Student: The target is an SseB protein N-terminal domain-containing protein from Desulfuromonas, possibly just one domain of it. Its sequence is: MTELDQALADYIEDEQKQGAFYDLVLNTKFYIPVYDEDKENVGKKDIQKDDSIEPVILESEGNHYLMMFENEERLSGWAKEQVSFVVLPGFVIVQMTPEKLYWAMNMGTDYQKQFVPEEISWLKDVVQQNLDEQEGAGEE

The binder is a nanobody of 115 residues, numbered sequentially along the chain, and it starts as: QVQLVESGGALVQPGGSLRLSCAASGFTHPITVARWYRQAPGKEREWVAGMAIEYGFVSYEDSVKGRFTISRDDARNTVYLQMNSLKPEDTAVYYCNVISRREYWGQGTQVTVSS

Here is the predicted structure of the unmutated complex.
Amino acid sequence: MTELDQALADYIEDEQKQGAFYDLVLNTKFYIPVYDEDKENVGKKDIQKDDSIEPVILESEGNHYLMMFENEERLSGWAKEQVSFVVLPGFVIVQMTPEKLYWAMNMGTDYQKQFVPEEISWLKDVVQQNLDEQEGAGEE
Amino acid sequence: QVQLVESGGALVQPGGSLRLSCAASGFTHPITVARWYRQAPGKEREWVAGMAIEYGFVSYEDSVKGRFTISRDDARNTVYLQMNSLKPEDTAVYYCNVISRREYWGQGTQVTVSS
């Protein structure tokens, strides 16, 4: 049971808790499985030189899902093996999500949640609004 | 003054290649996310490719995956979109978009794929 798990559970029981849940999502660092061809060093992919790292995208019933997990244990449990991954905060993931992509968070746990594109689009607006407020309050 | 200037748009035959450039100047904070969008006549602007620069993480719209590559040259503060195996459906105005504490847009460059 993590803080994010509790926030999801609270939101399910009380819609007025959605703000706290989504704030945590945006500030949580997620483990995202990535394609890793012939590398023997399976695991975290962080600082890179001249390489581009692409996420694993799954298709189900015509929809495409970005897989994301709160920790390596949950990722490995879902994958049934150790896989390569990157760690990104939710607000970066939001900015990197194509318009029609779904999110699948913590799949295979009691705290799984799928995010629909409209929900993610709203999160994009939230992130943009926060950026605009910082710029308006800060420098000119 | 912050500026994003796209270049490289052209008329090209189907199956051809183009490289778009987005030169960034006047930024006082690091660019953290770079993106390419496109807008075809009569359609909504759509996300094409993105790069989370600090993390080396890239993502592509499904229809361009395997054909388009986003990249960056830190020394020139320039973002690229390499577009291979171009199709008539790729015809659009392509826009550079970056996050540097806030969102900035370029003016766009026209790509036309036609016989």

Where does it sit?

Tutor: The site includes target helix residues V92, Q95, M96, Q128, L131 and E135, strand residues such as V86 and L88, and loop residues such as D51 to P55 and T97 to E99. Structures and outcomes here all come from a prediction model, with nothing measured in a lab. Each candidate is compared with the parent, the best design so far.

Student: Binder G50, in CDR2, just grazes target M96. Give me a call on G50A: keep, cut, or indifferent?

Tutor: Cut; predicted binding worsens sharply. The model cannot place this candidate with confidence. Alanine adds only a methyl group, so there may be no spare room here.

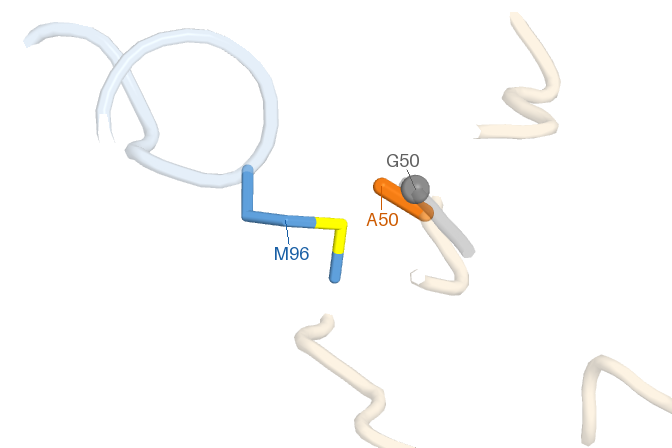
G50A beside target M96, with the old side chain in gray, the new one in orange and target residues in blue. Throughout, dashed lines are the polar contacts of just the one model drawn; the discussion ignores those that don't recur across predictions.

Student: Binder E103, in CDR3, rests against target Q128. How does E103I alter the interaction?

Tutor: The predicted interaction is diminished. Isoleucine touches both Q128 and L131, and binder R35 adds a hydrogen bond to Q95, but binder Y55 loses target V92. A polar side chain may suit this spot better, though the contacts do not settle it.

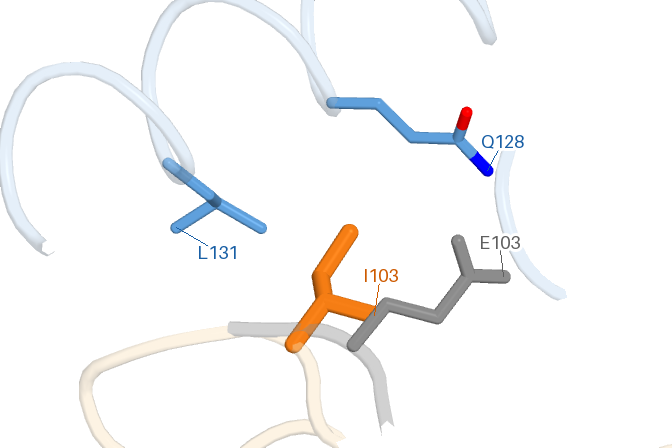
E103I with target Q128 and L131.

Student: Binder R101, also in CDR3, forms a salt bridge with target E139. Does R101L leave affinity intact?

Tutor: No, predicted affinity drops steeply, and no reliable pose emerges. Leucine changes both charge and shape, and this candidate alone cannot tell us which matters.

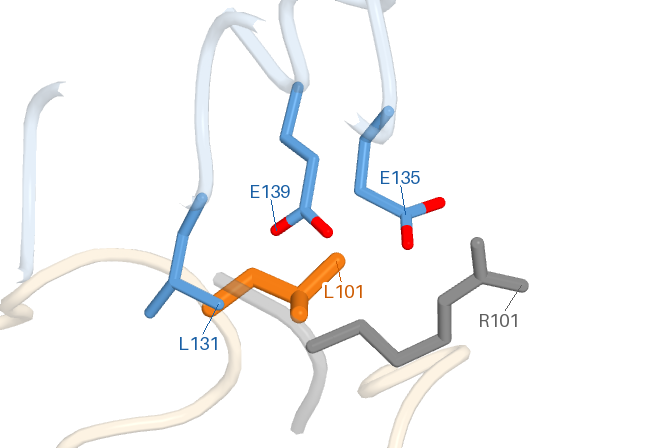
R101L with target L131, E135 and E139.

Student: R101V replaces that same salt-bridging arginine. Is binding lost?

Tutor: No, the prediction is a gain, and this becomes the parent. Valine only brushes target L131 and Q134, so the salt bridge appears dispensable. Those light contacts hardly explain the gain; perhaps a short side chain branched near the backbone suits the loop where leucine does not.

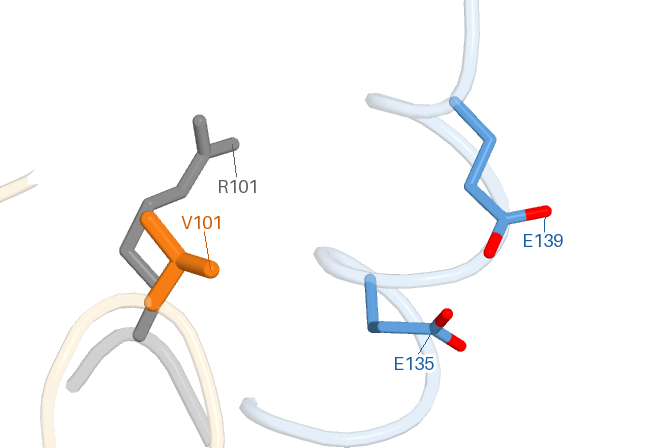
R101V with target E135 and E139.

Student: Binder S59, in CDR2, hydrogen-bonds to the backbone of target M96. Is binding better after S59G, or not?

Tutor: Not. It is predicted to be much worse, with no trustworthy pose. Glycine removes the hydroxyl and loosens the backbone, and either could unsettle this part of the interface.

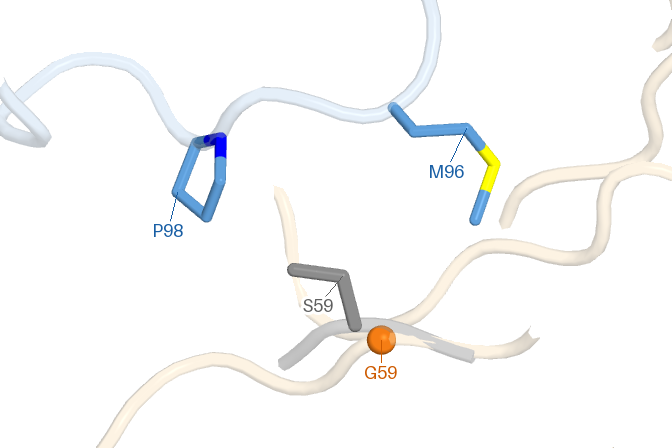
S59G with target M96 and P98.

Student: Binder G56, in CDR2, makes a backbone-to-backbone hydrogen bond with target I53. Keep or cut G56N?

Tutor: Cut; modelled binding falls a long way. Asparagine retains that bond and adds others to the backbone of target Q48 and D51, while binder W47 loses its backbone hydrogen bond to target E99. Accommodating a side chain here may shift the binder at a cost the new bonds cannot repay.

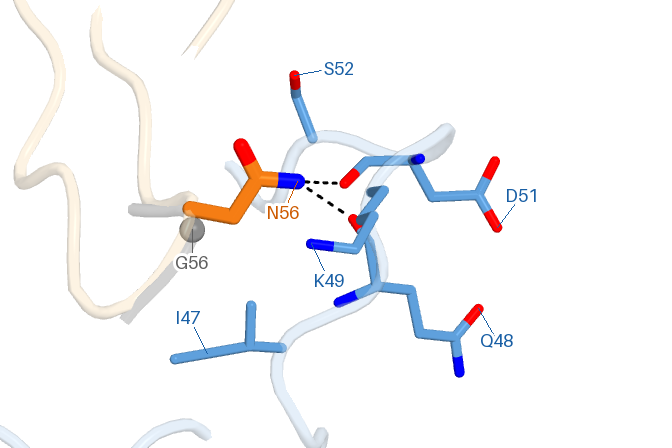
G56N with target I47, Q48, K49, D51 and S52.

Student: Binder F57, in CDR2, nestles among target P55, V86, L88 and M96. What does F57I do to the interaction?

Tutor: It is greatly diminished in the prediction, and the binder's placement becomes uncertain. Isoleucine is hydrophobic too, but probably lacks the reach and flat face to cover this nonpolar patch.

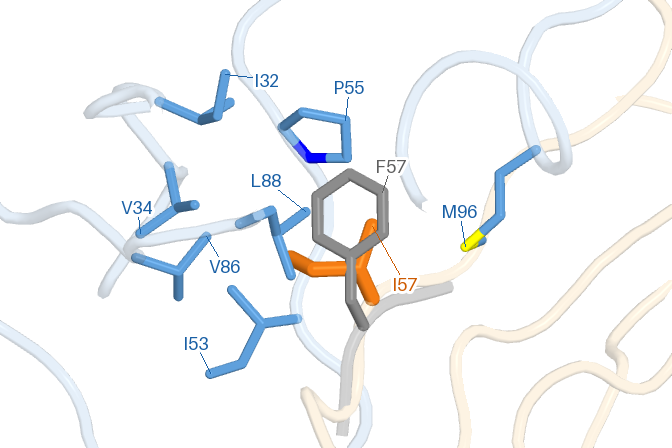
F57I among target residues including P55, V86, L88 and M96.

Student: Binder R35, in CDR1, hydrogen-bonds to the backbone of target Q95. Does affinity survive R35H?

Tutor: No, computed affinity drops heavily, and the model finds no convincing arrangement. Histidine is shorter and mostly uncharged, so it may fail to reach the backbone oxygen that arginine can.

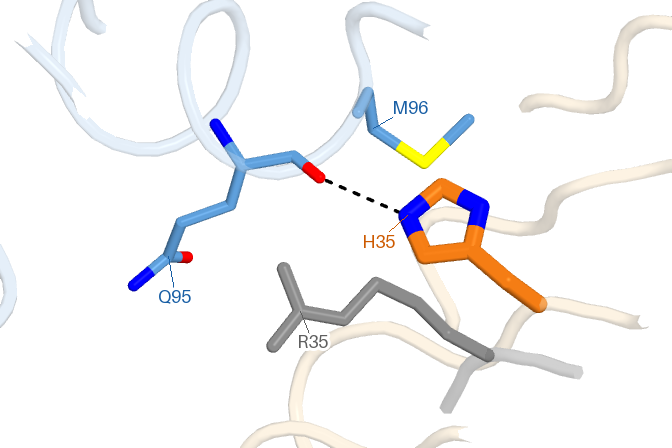
R35H with target Q95 and M96.

Student: Back to binder F57, on target P55, V86, L88 and M96. Is binding lost with F57M?

Tutor: Yes, predicted binding declines severely, again without a dependable pose. Methionine is long and nonpolar, but a flexible chain seems a poor substitute for a rigid ring.

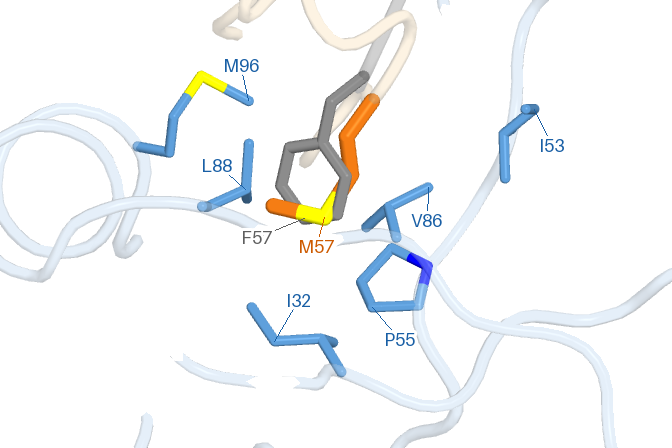
F57M among target residues including P55, V86, L88 and M96.

Student: Binder V33, in CDR1, lies against target Q95. Is binding better after V33I?

Tutor: Better, yes, by prediction, so the parent now carries R101V/V33I. Isoleucine still meets Q95, and binder Y104 picks up target E139. The extra carbon may fill space against the helix while preserving valine's branching, although the local contact is unchanged.

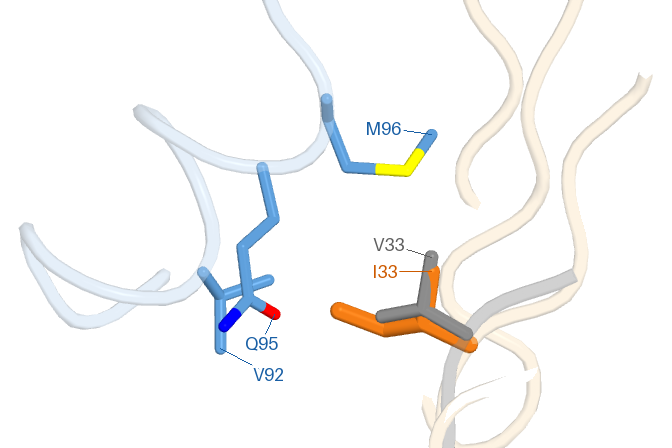
V33I with target V92, Q95 and M96.

Student: Binder F27, in CDR1, touches target E139 in this parent. What is your call on F27K?

Tutor: Cut; binding is expected to worsen greatly. Lysine could in principle pair with glutamate, but it makes no lasting target contact. Binder V101 also loses target G138, and Y104 loses E139. The ring may support the loops that meet the target's tail.

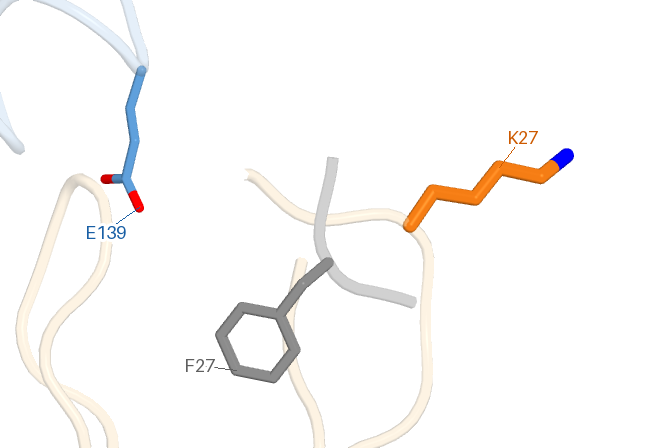
F27K with target E139.

Student: Binder F57 still sits on target P55, V86, L88 and M96. How does F57M alter the interaction now that V33I is present?

Tutor: The predicted interaction is again much diminished. This time there is a pose to inspect: methionine keeps P55, L88 and M96 but misses V86. Binder W47 loses its bond to target E99, and binder V58 loses target E54. Incomplete filling of the patch plausibly disturbs the surrounding contacts.

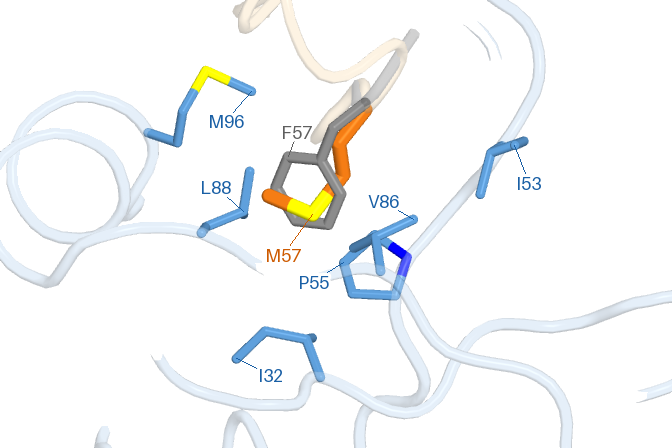
F57M in the V33I-containing parent, with target residues including P55, V86, L88 and M96.

Student: Binder H29, in CDR1, lies against target E139 and has a backbone hydrogen bond with it. Does H29F leave affinity intact?

Tutor: No, predicted affinity drops. Phenylalanine has no persistent target contact, and the contacts of binder V101 with G138 and Y104 with E139 disappear. A polar ring probably suits this acidic tail better than a purely hydrophobic one.

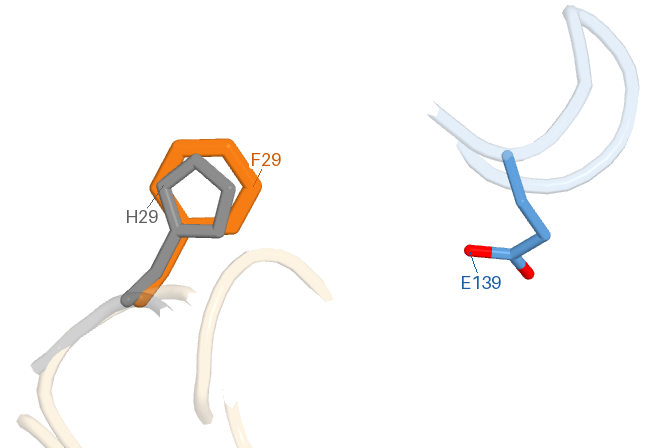
H29F with target E139.

Student: Return to binder G56 and its backbone bond with target I53. Is binding lost with G56P?

Tutor: Yes, modelled binding declines sharply. Proline touches target D46, I47 and I53, but the backbone bond is gone. Binder R35 gains a hydrogen bond to Q95 and V101 trades G138 for E135, while W47 loses its bond to E99 and R102 its salt bridge with E135. Proline has no backbone NH to donate, but asparagine has one and also fares badly, so glycine's small size or backbone freedom likely matters.

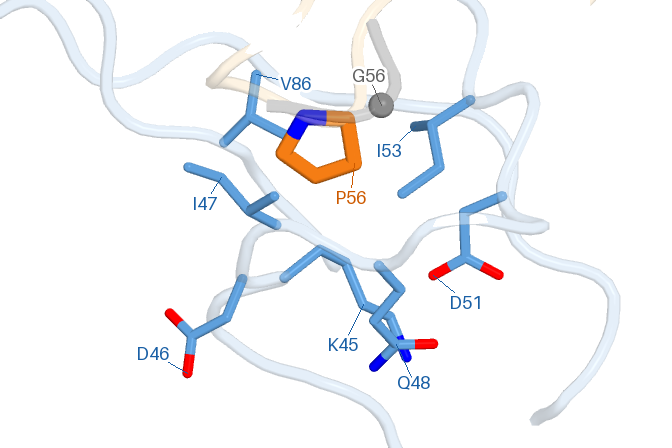
G56P with target residues including D46, I47 and I53.

Student: Binder position 33 now holds isoleucine, against target Q95. Is binding better after I33L, or not?

Tutor: Not. The prediction is far worse, even though leucine touches both Q95 and M96. The contacts do not account for that. Valine and isoleucine both branch at the first side-chain carbon, which suits a strand, whereas leucine branches farther out and may fit awkwardly.

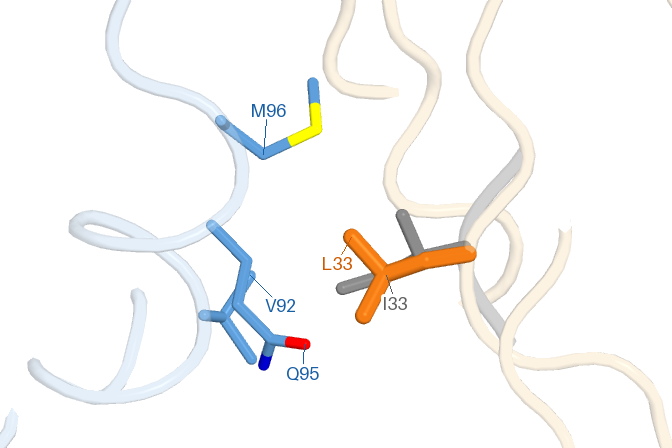
I33L with target V92, Q95 and M96.

Student: Binder S59 still has its hydrogen bond to the backbone of target M96. Keep, cut, or indifferent on S59T?

Tutor: Keep; predicted binding improves, making this the parent. Threonine preserves the bond and adds contact with target P55, M96 and P98. Binder W47 also gains target T97, and F57 gains target I32. Glycine lacks the hydroxyl, while threonine keeps it and adds a methyl that probably fills a nonpolar gap.

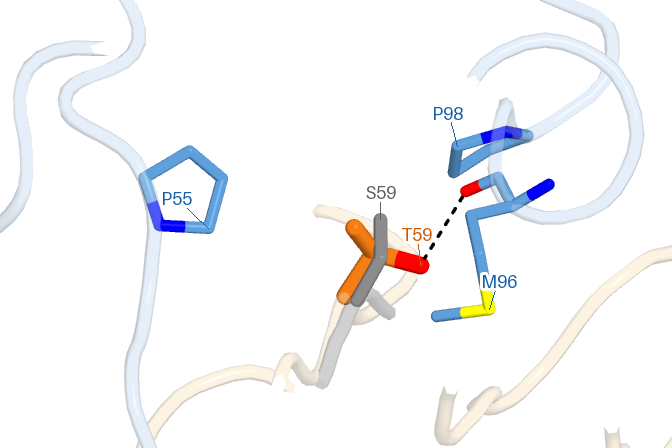
S59T with target P55, M96 and P98.

Student: Which design comes out best overall?

Tutor: The one carrying V33I/S59T/R101V, predicted to bind far better than the start, with a confidently modelled interface. Its sequence is: QVQLVESGGALVQPGGSLRLSCAASGFTHPITIARWYRQAPGKEREWVAGMAIEYGFVTYEDSVKGRFTISRDDARNTVYLQMNSLKPEDTAVYYCNVISVREYWGQGTQVTVSS

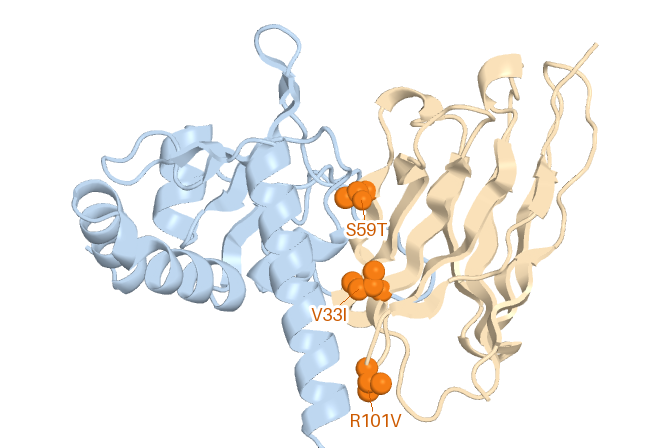
The whole final complex, with the target in pale blue, the binder in pale orange and the side chains that differ from the start as orange spheres.

Student: So what does this target want from a binder?

Tutor: The predictions favor an interface centered on CDR2. Binder F57 supplies an aromatic ring to target I32, P55, V86, L88 and M96, with Y55 nearby on L88, P89 and V92. G56 and V58 pair their backbones with target I53, and glycine is preferred at both 50 and 56.

Around target Q95 and M96, they favor isoleucine at binder 33, arginine's long hydrogen-bonding reach at 35, and threonine's hydroxyl plus methyl at 59. Framework W47 lies along target Q95 to P98, though it is never varied. In CDR3, they favor compact valine at 101 and glutamate over isoleucine at 103, while R102 pairs with target E135. F27 and H29 are best retained, although neither is among the final design's main contacts.

They disfavor side chains at those two glycines, isoleucine or methionine at 57, histidine at 35, glycine at 59, and leucine at 33 or 101. Extra contacts alone are a poor guide: the predicted gains come from compact, branched side chains that leave the backbone hydrogen bonds in place.